Redesigning a minibinder against a Vibrio LysR family transcriptional regulator

The surface our binder covers on this Vibrio LysR family transcriptional regulator is mostly helical: a stretch of leucines, valines and tyrosines, bordered by charged side chains and the start of the chain.

The target sequence: MNVLTSIKSFIVTVEEGSFTGAAKKIGVSKSLVSRHVRELEAYLNTRLLNRSTKSLSLTEVGRRYFNEAHGLVDGIEDLNDSLRFDSSEMICSSQTGHL

The starting minibinder, 85 residues long: SAIRRLVPSYRRFLAEGAAEAIERFRETGDEEILNRFLKALVRALVRVLQASEKAELSEEDRAAIREFRRDYRRYAKEILRLLEN

In silico complex, binder last:
Amino acid sequence: MNVLTSIKSFIVTVEEGSFTGAAKKIGVSKSLVSRHVRELEAYLNTRLLNRSTKSLSLTEVGRRYFNEAHGLVDGIEDLNDSLRFDSSEMICSSQTGHL
Amino acid sequence: SAIRRLVPSYRRFLAEGAAEAIERFRETGDEEILNRFLKALVRALVRVLQASEKAELSEEDRAAIREFRRDYRRYAKEILRLLEN
């Protein structure tokens, strides 16, 4: 797992309010964004998002971690060059997963 | 409390780990060194956040958490900057 890629996927998902919105903003598939977030959750042994068919919400740890990670990204963004949200930082994962 | 013991330990480990990771990255250019350290940094942060949910926090615990969060931000910012090159 590239942890930075998974962190970015989590941040954008929360900001956009959906995996679909995050996928559009990042320029990858919805399934890839969801997988990055699941990989991060598995590594941390905790959930960051509550998954519902109708809505996306943060767990309590997810909210606290988002605040830490998002504040950090905002601070880096002032450098305004390559904060590494572009697609070249996505480790190539060619694919839609399978079950 | 557990927070007051846990946090100083993490701060020492991360400070030593950051110096080692950055030095090795500068010598080799291997971004996987930075990725592994960033993984450790994120896990340490999440463990501190989880521990803070489970216990009533004294003012000393809150201060320790603030110090840890400051270190986290400093190390994570440096890692991201290096990955930018």
């Amino acid at each position: 797992m590239n942890v930075l890629t998974s962190i970015k996927s989590f941040i954008v998902t929360v900001e956009e309010g959906s995996f679909t919105g995050a996928a559009k903003k990042i320029g990858v598939s919805k399934s890839l964004v969801s997988r990055h977030v699941r990989e991060l959750e598995a590594y941390l042994n905790t959930r960051l998002l509550n998954r519902s068919t109708k809505s996306l919400s943060l767990t309590e740890v997810g909210r606290r971690y988002f605040n830490e990670a998002h504040g950090l990204v905002d601070g880096i963004e002032d450098l305004n060059d390559s904060l590494r949200f572009d697609s070249s930082e996505m480790i190539c994962s060619s694919q839609t997963g399978h079950l | 409390s557990a927070i007051r013991r846990l946090v100083p330990s993490y701060r020492r480990f991360l400070a030593e780990g950051a110096a080692e990771a950055i030095e090795r990255f500068r010598e080799t250019g291997d971004e996987e060194i930075l990725n592994r350290f960033l993984k450790a940094l994120v896990r340490a942060l999440v463990r501190v956040l989880q521990a803070s949910e489970k216990a009533e926090l004294s003012e000393e615990d809150r201060a320790a958490i603030r110090e840890f969060r400051r270190d986290y931000r400093r190390y994570a910012k440096e890692i991201l900057r290096l990955l930018e090159n």

The binder's second helix runs from target Met1, Val3 and Leu4, across Tyr43, Leu44 and Tyr65, to Glu60, Val61 and Arg64. Its third helix lies over target Glu68, Leu72 and Leu4. All structures and binding effects here are computed, not measured. Mutations are always in the binder, and carry forward only when a trial improves on the best design so far.

1. With Arg43Lys, is binding tightened or loosened? Seemingly neither, in the prediction. On the second helix, lysine touches target Tyr43 and hydrogen-bonds to its backbone just as arginine does, so either long, positive side chain appears to serve.

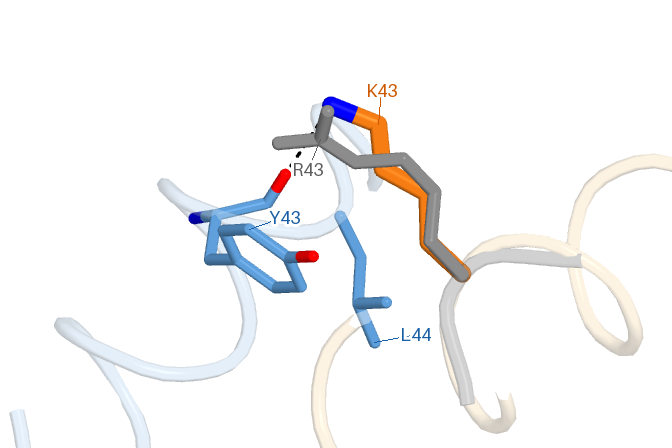
Arg43Lys, with the old side chain gray, the new one orange, and target Tyr43 and Leu44 blue. In every panel, a dashed line is a polar contact in that particular model; a bond that most other predictions lack is treated as absent in the text.

2. Does Ala40Tyr + Leu49Gln damage binding? It does; predicted binding suffers badly. Binder Ala40 only grazes target Tyr43, while Leu49 rests against target Arg64 and Tyr65. The variant cannot be placed reliably; polar glutamine may spoil a greasy contact, or bulky tyrosine may crowd the edge.

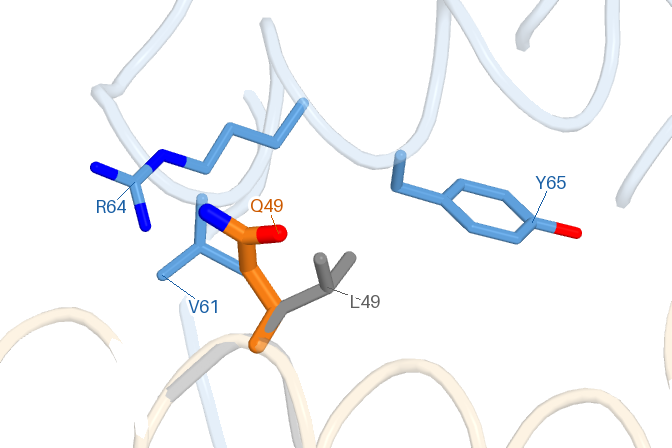
Leu49Gln, laid onto the earlier pose, near target Val61, Arg64 and Tyr65.

3. Is Asn35Ile + Glu53Ala + Leu80Glu predicted to bind more strongly? No, far more weakly, with no convincing placement. Originally, binder Asn35 hydrogen-bonds to the target backbone at Met1 and Val3, binder Glu53 does so at Val61, and binder Leu80 covers target Leu4 and Leu72. Losing those bonds or putting charge among leucines could be responsible.

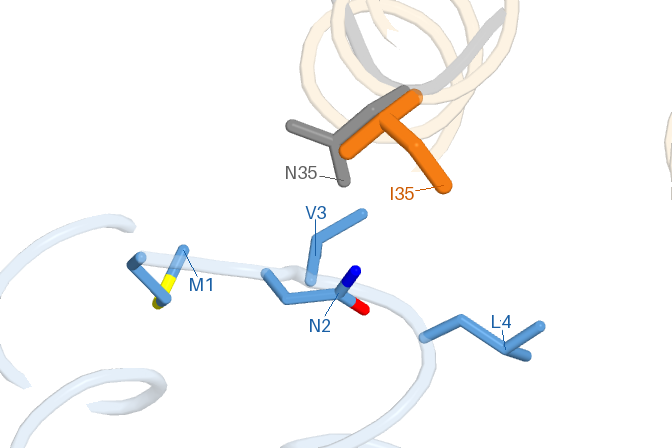
Asn35Ile, laid onto the earlier pose, near target Met1, Asn2, Val3 and Leu4.

4. Should we consider Leu38Ala + Tyr72Phe a downgrade? Yes, a severe predicted downgrade, leaving the binder's position uncertain. Binder Leu38 sits against target Val3 and Leu4, whereas binder Tyr72 merely brushes the surface. Shrinking the leucine seems the likelier cause, though neither mutation is tested alone.

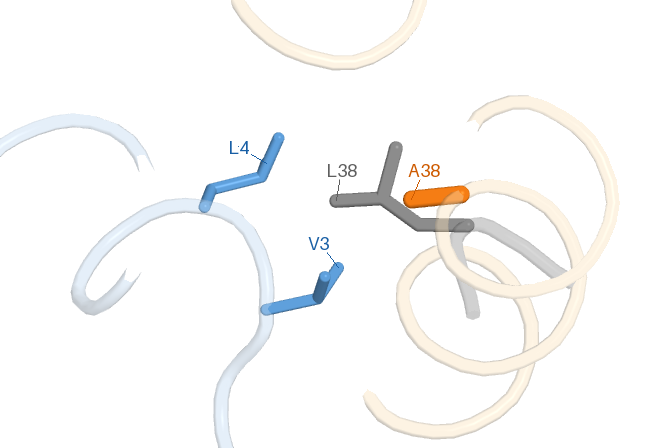
Leu38Ala beside target Val3 and Leu4.

5. Does Glu53Ala alone tighten or loosen binding? Neither, by the look of the model. Alanine gives up the backbone hydrogen bond to target Val61 but removes a negative charge beside target Glu60, and these effects may cancel. The binder shifts, bringing its Tyr72 onto target Leu72.

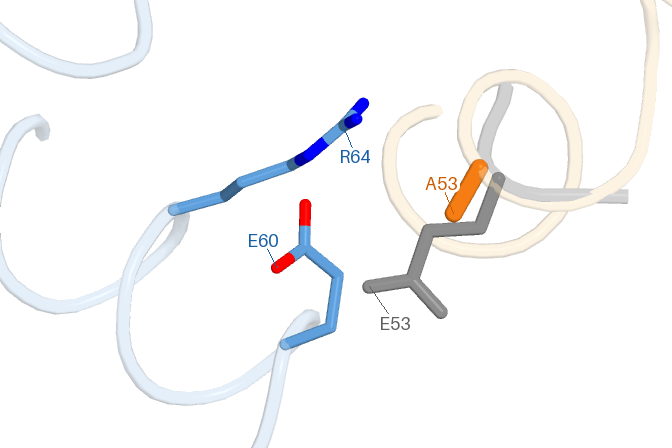
Glu53Ala near target Glu60 and Arg64, with the old binder laid onto the new pose.

6. Does Asn35Leu harm binding? It does; modelled binding suffers greatly, and no dependable arrangement emerges. Leucine is about asparagine's size, but its side chain cannot hydrogen-bond to the backbone of target Met1 and Val3. Those bonds probably anchor this end of the second helix.

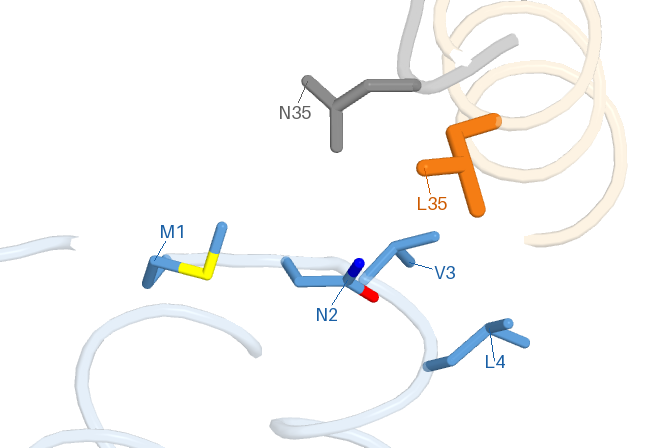
Asn35Leu beside target Met1, Asn2, Val3 and Leu4.

7. Is Lys39Met + Lys77Arg expected to bind more strongly? Yes, it appears so, and both mutations carry forward. Met39 keeps lysine's contacts with target Met1, Val3 and Tyr43, and an uncharged chain plausibly suits those greasy neighbours. On the third helix, Arg77 keeps target Leu72 but loses Ile76, while the binder shifts its Tyr72 onto that leucine. This trial alone cannot divide the credit.

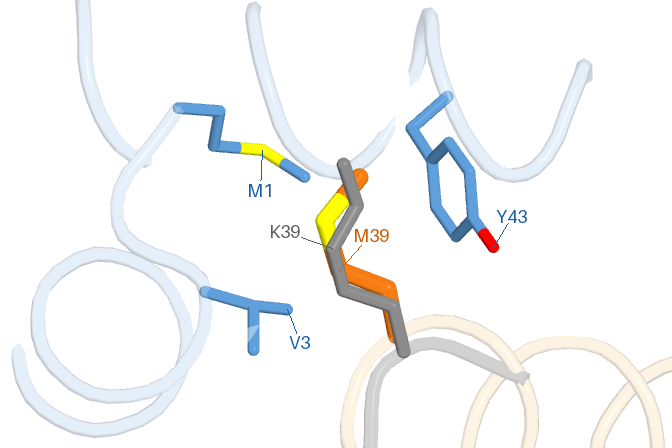
Lys39Met among target Met1, Val3 and Tyr43.

8. Is Leu45Val a step down from the best design so far? No, a predicted step up, and it is kept. Leucine touches target Tyr65 and Glu68; valine touches only Tyr65. Binder Tyr72 now hydrogen-bonds to that glutamate, perhaps using the freed space. The gain comes despite binder Arg73 losing its salt bridge there and binder Leu38 leaving target Leu4.

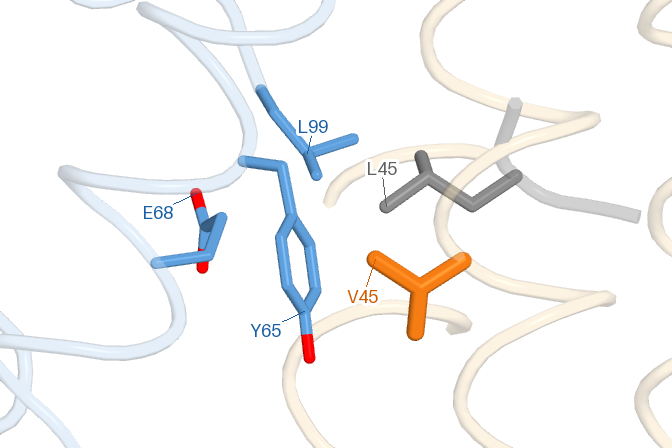
Leu45Val near target Tyr65, Glu68 and Leu99.

9. With Leu38Ile + Leu49Tyr + Ile65Phe, is binding tightened or loosened? Greatly loosened, the prediction suggests, with no trustworthy fit. Beforehand, binder Leu38 meets target Val3, Leu49 meets target Arg64, Tyr65 and Leu99, and Ile65 also meets Leu99. The new rings may overcrowd that region, though altered branching at 38 could matter too.

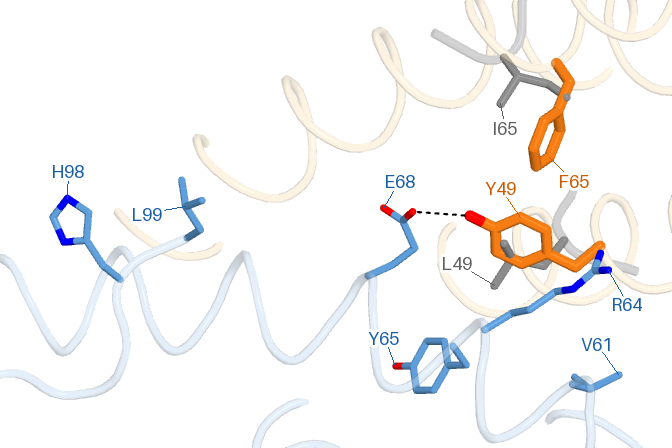
Leu49Tyr + Ile65Phe near target Val61, Arg64, Tyr65, Glu68, His98 and Leu99.

10. Does the reversal Met39Lys damage binding? It does; computed binding suffers. Contacts with target Met1, Val3 and Tyr43 persist, suggesting that charge is less welcome there in this design. Elsewhere, binder Leu38 regains target Leu4, but contacts with target Arg64 and Leu99 thin out.

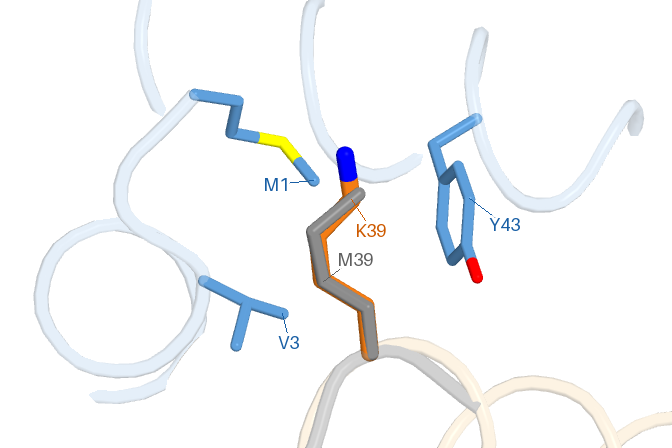
Met39Lys near target Met1, Val3 and Tyr43, with the old binder laid onto the new pose.

11. Is Arg43Lys predicted to bind more strongly in the present design? No, it appears comparable. Lysine again preserves the contact and backbone hydrogen bond with target Tyr43. Binder Glu53 and Ile65 slip off target Arg64 and Leu99, respectively, at no evident cost.

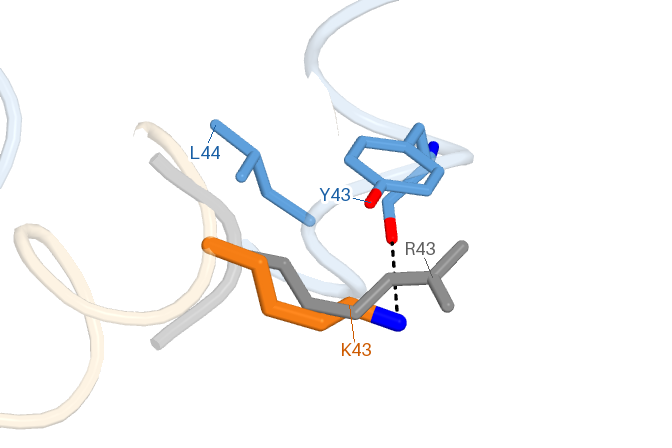
Arg43Lys beside target Tyr43 and Leu44.

12. Should Arg43Ile + Glu53Asp count as a downgrade? Yes, in the prediction it should. Ile43 touches target Leu44, but the hydrogen bonds from binder positions 39 and 43 to target Tyr43 disappear, as do contacts with target Leu99. Asp53 trades the bond to target Val61 for a salt bridge with Arg64, yet remains near the like-charged Glu60. Together, the losses seem to outweigh the gains.

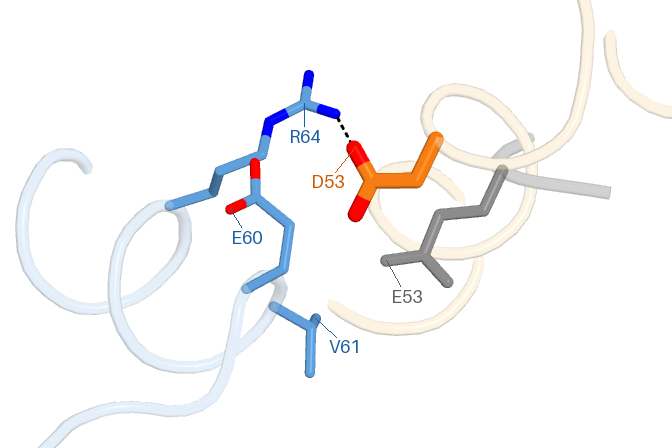
Glu53Asp near target Glu60, Val61 and Arg64.

13. Does Val42Thr tighten or loosen binding? Seemingly neither, as modelled. Valine lies against target Leu44 and Tyr65, while threonine retains only Tyr65. Their similar branched shapes may explain why a hydroxyl is tolerated in the middle of the interface.

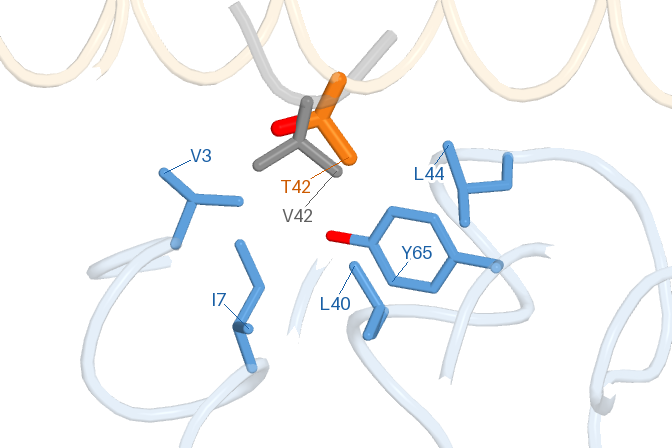
Val42Thr among target Val3, Ile7, Leu40, Leu44 and Tyr65.

14. Does Phe13Ala + Glu53Leu + Leu80Ile hurt binding? It doesn't; predicted binding improves, and all three carry forward. Leu53 loses the backbone hydrogen bond but still covers target Glu60, Val61 and Arg64, presumably without glutamate's repulsion. Ile80 drops target Ile76 and keeps Leu4, where binder Leu83 and Glu84 join it, the latter also forming a salt bridge with target Lys8. Position 13, on the first helix, makes no lasting target contact. No mutation's share is isolated.

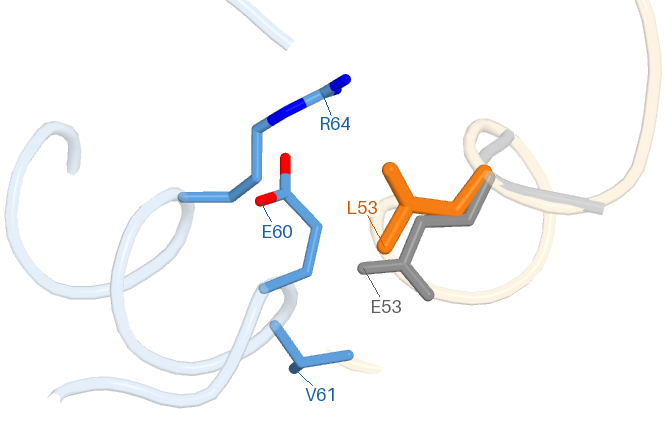
Glu53Leu near target Glu60, Val61 and Arg64.

15. Is Phe25Tyr + Met39Lys + Arg43Leu predicted to bind more strongly? No, about equally, though the binder shifts. Position 25 stays off the interface, Lys39 keeps methionine's contacts, and Leu43 exchanges its hydrogen bond to target Tyr43 for contact with Leu44. That greasy contact might offset the cost of lysine seen in trial 10.

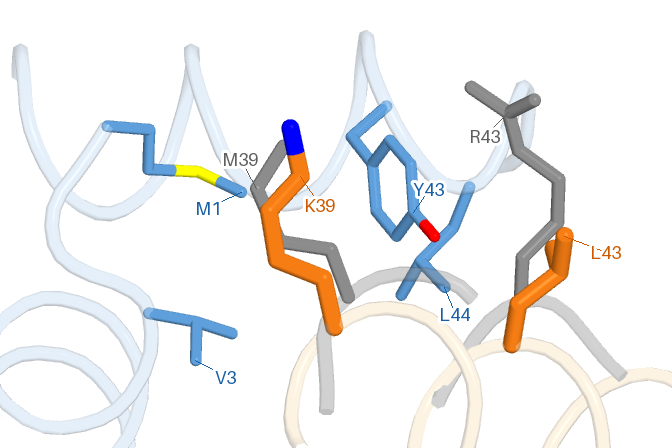
Met39Lys + Arg43Leu near target Met1, Val3, Tyr43 and Leu44.

16. Is Arg77Lys a downgrade from the best design so far? No, essentially a lateral move in the model. Arginine only skims target Leu72 and Gly75, while lysine settles against Leu72. This indifference, together with trial 10, points to Met39 as the likelier source of the gain in trial 7.

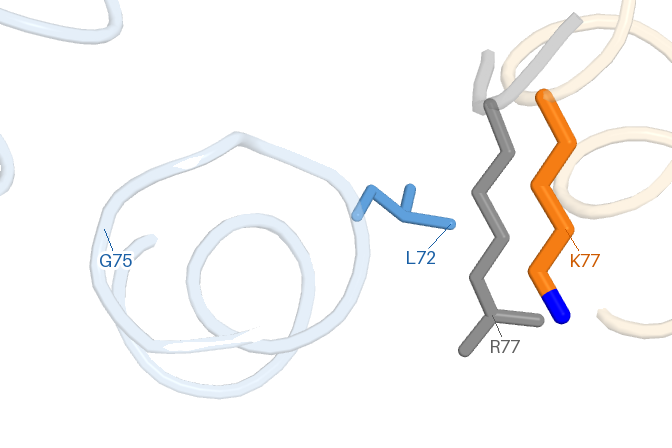
Arg77Lys beside target Leu72 and Gly75.

17. With Leu49Phe + Ile65Met + Tyr72Asn, is binding tightened or loosened? Sharply loosened, by the look of the prediction, which finds no reliable placement. Beforehand, binder Leu49 lies on target Arg64 and Tyr65, binder Tyr72 hydrogen-bonds to target Glu68, and binder Ile65 has no consistent target partner. Phenylalanine may be too bulky, or asparagine too short.

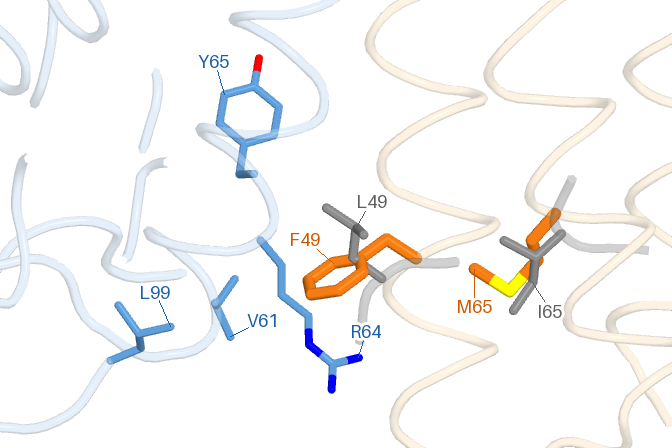
Leu49Phe + Ile65Met near target Val61, Arg64, Tyr65 and Leu99.

18. Does Ile80Pro damage binding? It does; expected binding suffers severely, and the complex becomes uncertain. Isoleucine rests on target Leu4. Proline lacks the backbone hydrogen that a helix relies on, so it probably distorts the third helix as well as weakening that contact.

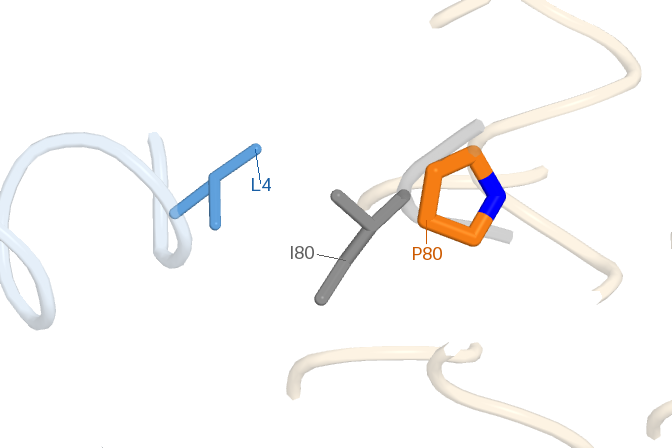
Ile80Pro, laid onto the earlier pose, beside target Leu4.

The best design overall comes from trial 14 and is predicted to bind far better than the start. It carries Phe13Ala + Lys39Met + Leu45Val + Glu53Leu + Lys77Arg + Leu80Ile.

Its sequence: SAIRRLVPSYRRALAEGAAEAIERFRETGDEEILNRFLMALVRAVVRVLQASLKAELSEEDRAAIREFRRDYRRYAREIIRLLEN

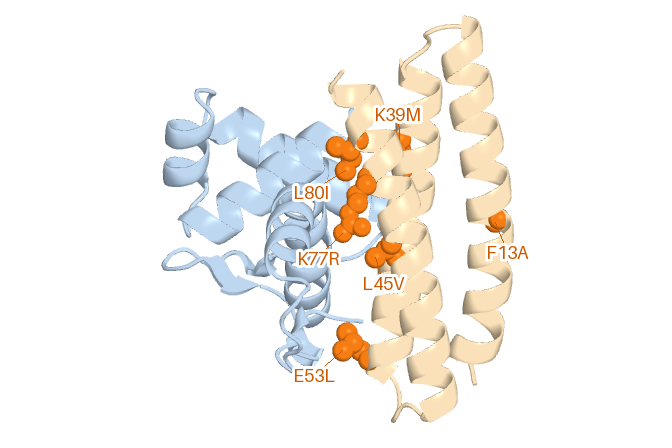
The final complex, with the target pale blue, the binder pale orange, and side chains that differ from the start as orange spheres.

What, then, does this target want? Along the binder's second helix, the predictions favor asparagine at 35 to bond with the target backbone, methionine at 39 among target Met1, Val3 and Tyr43, and valine over leucine at 45 against target Tyr65. Less directly, since the evidence comes from combined mutations, they favor leucines at 38, 49 and 53. Binder Val42 and Val46 cover target Leu44 and Tyr65, with threonine tolerated at 42, and either arginine or lysine serves at 43.

On the third helix, the favored design meets target Glu68 with Arg69 and Tyr72, target Leu4 with greasy Ile80 and Leu83, and target Lys8 with Glu84. The predictions argue against a greasy residue at binder position 35 and proline at 80. More tentatively, they discourage shrinking 38, putting polar or aromatic side chains at 49, and placing negative charge at 80 or beside target Glu60.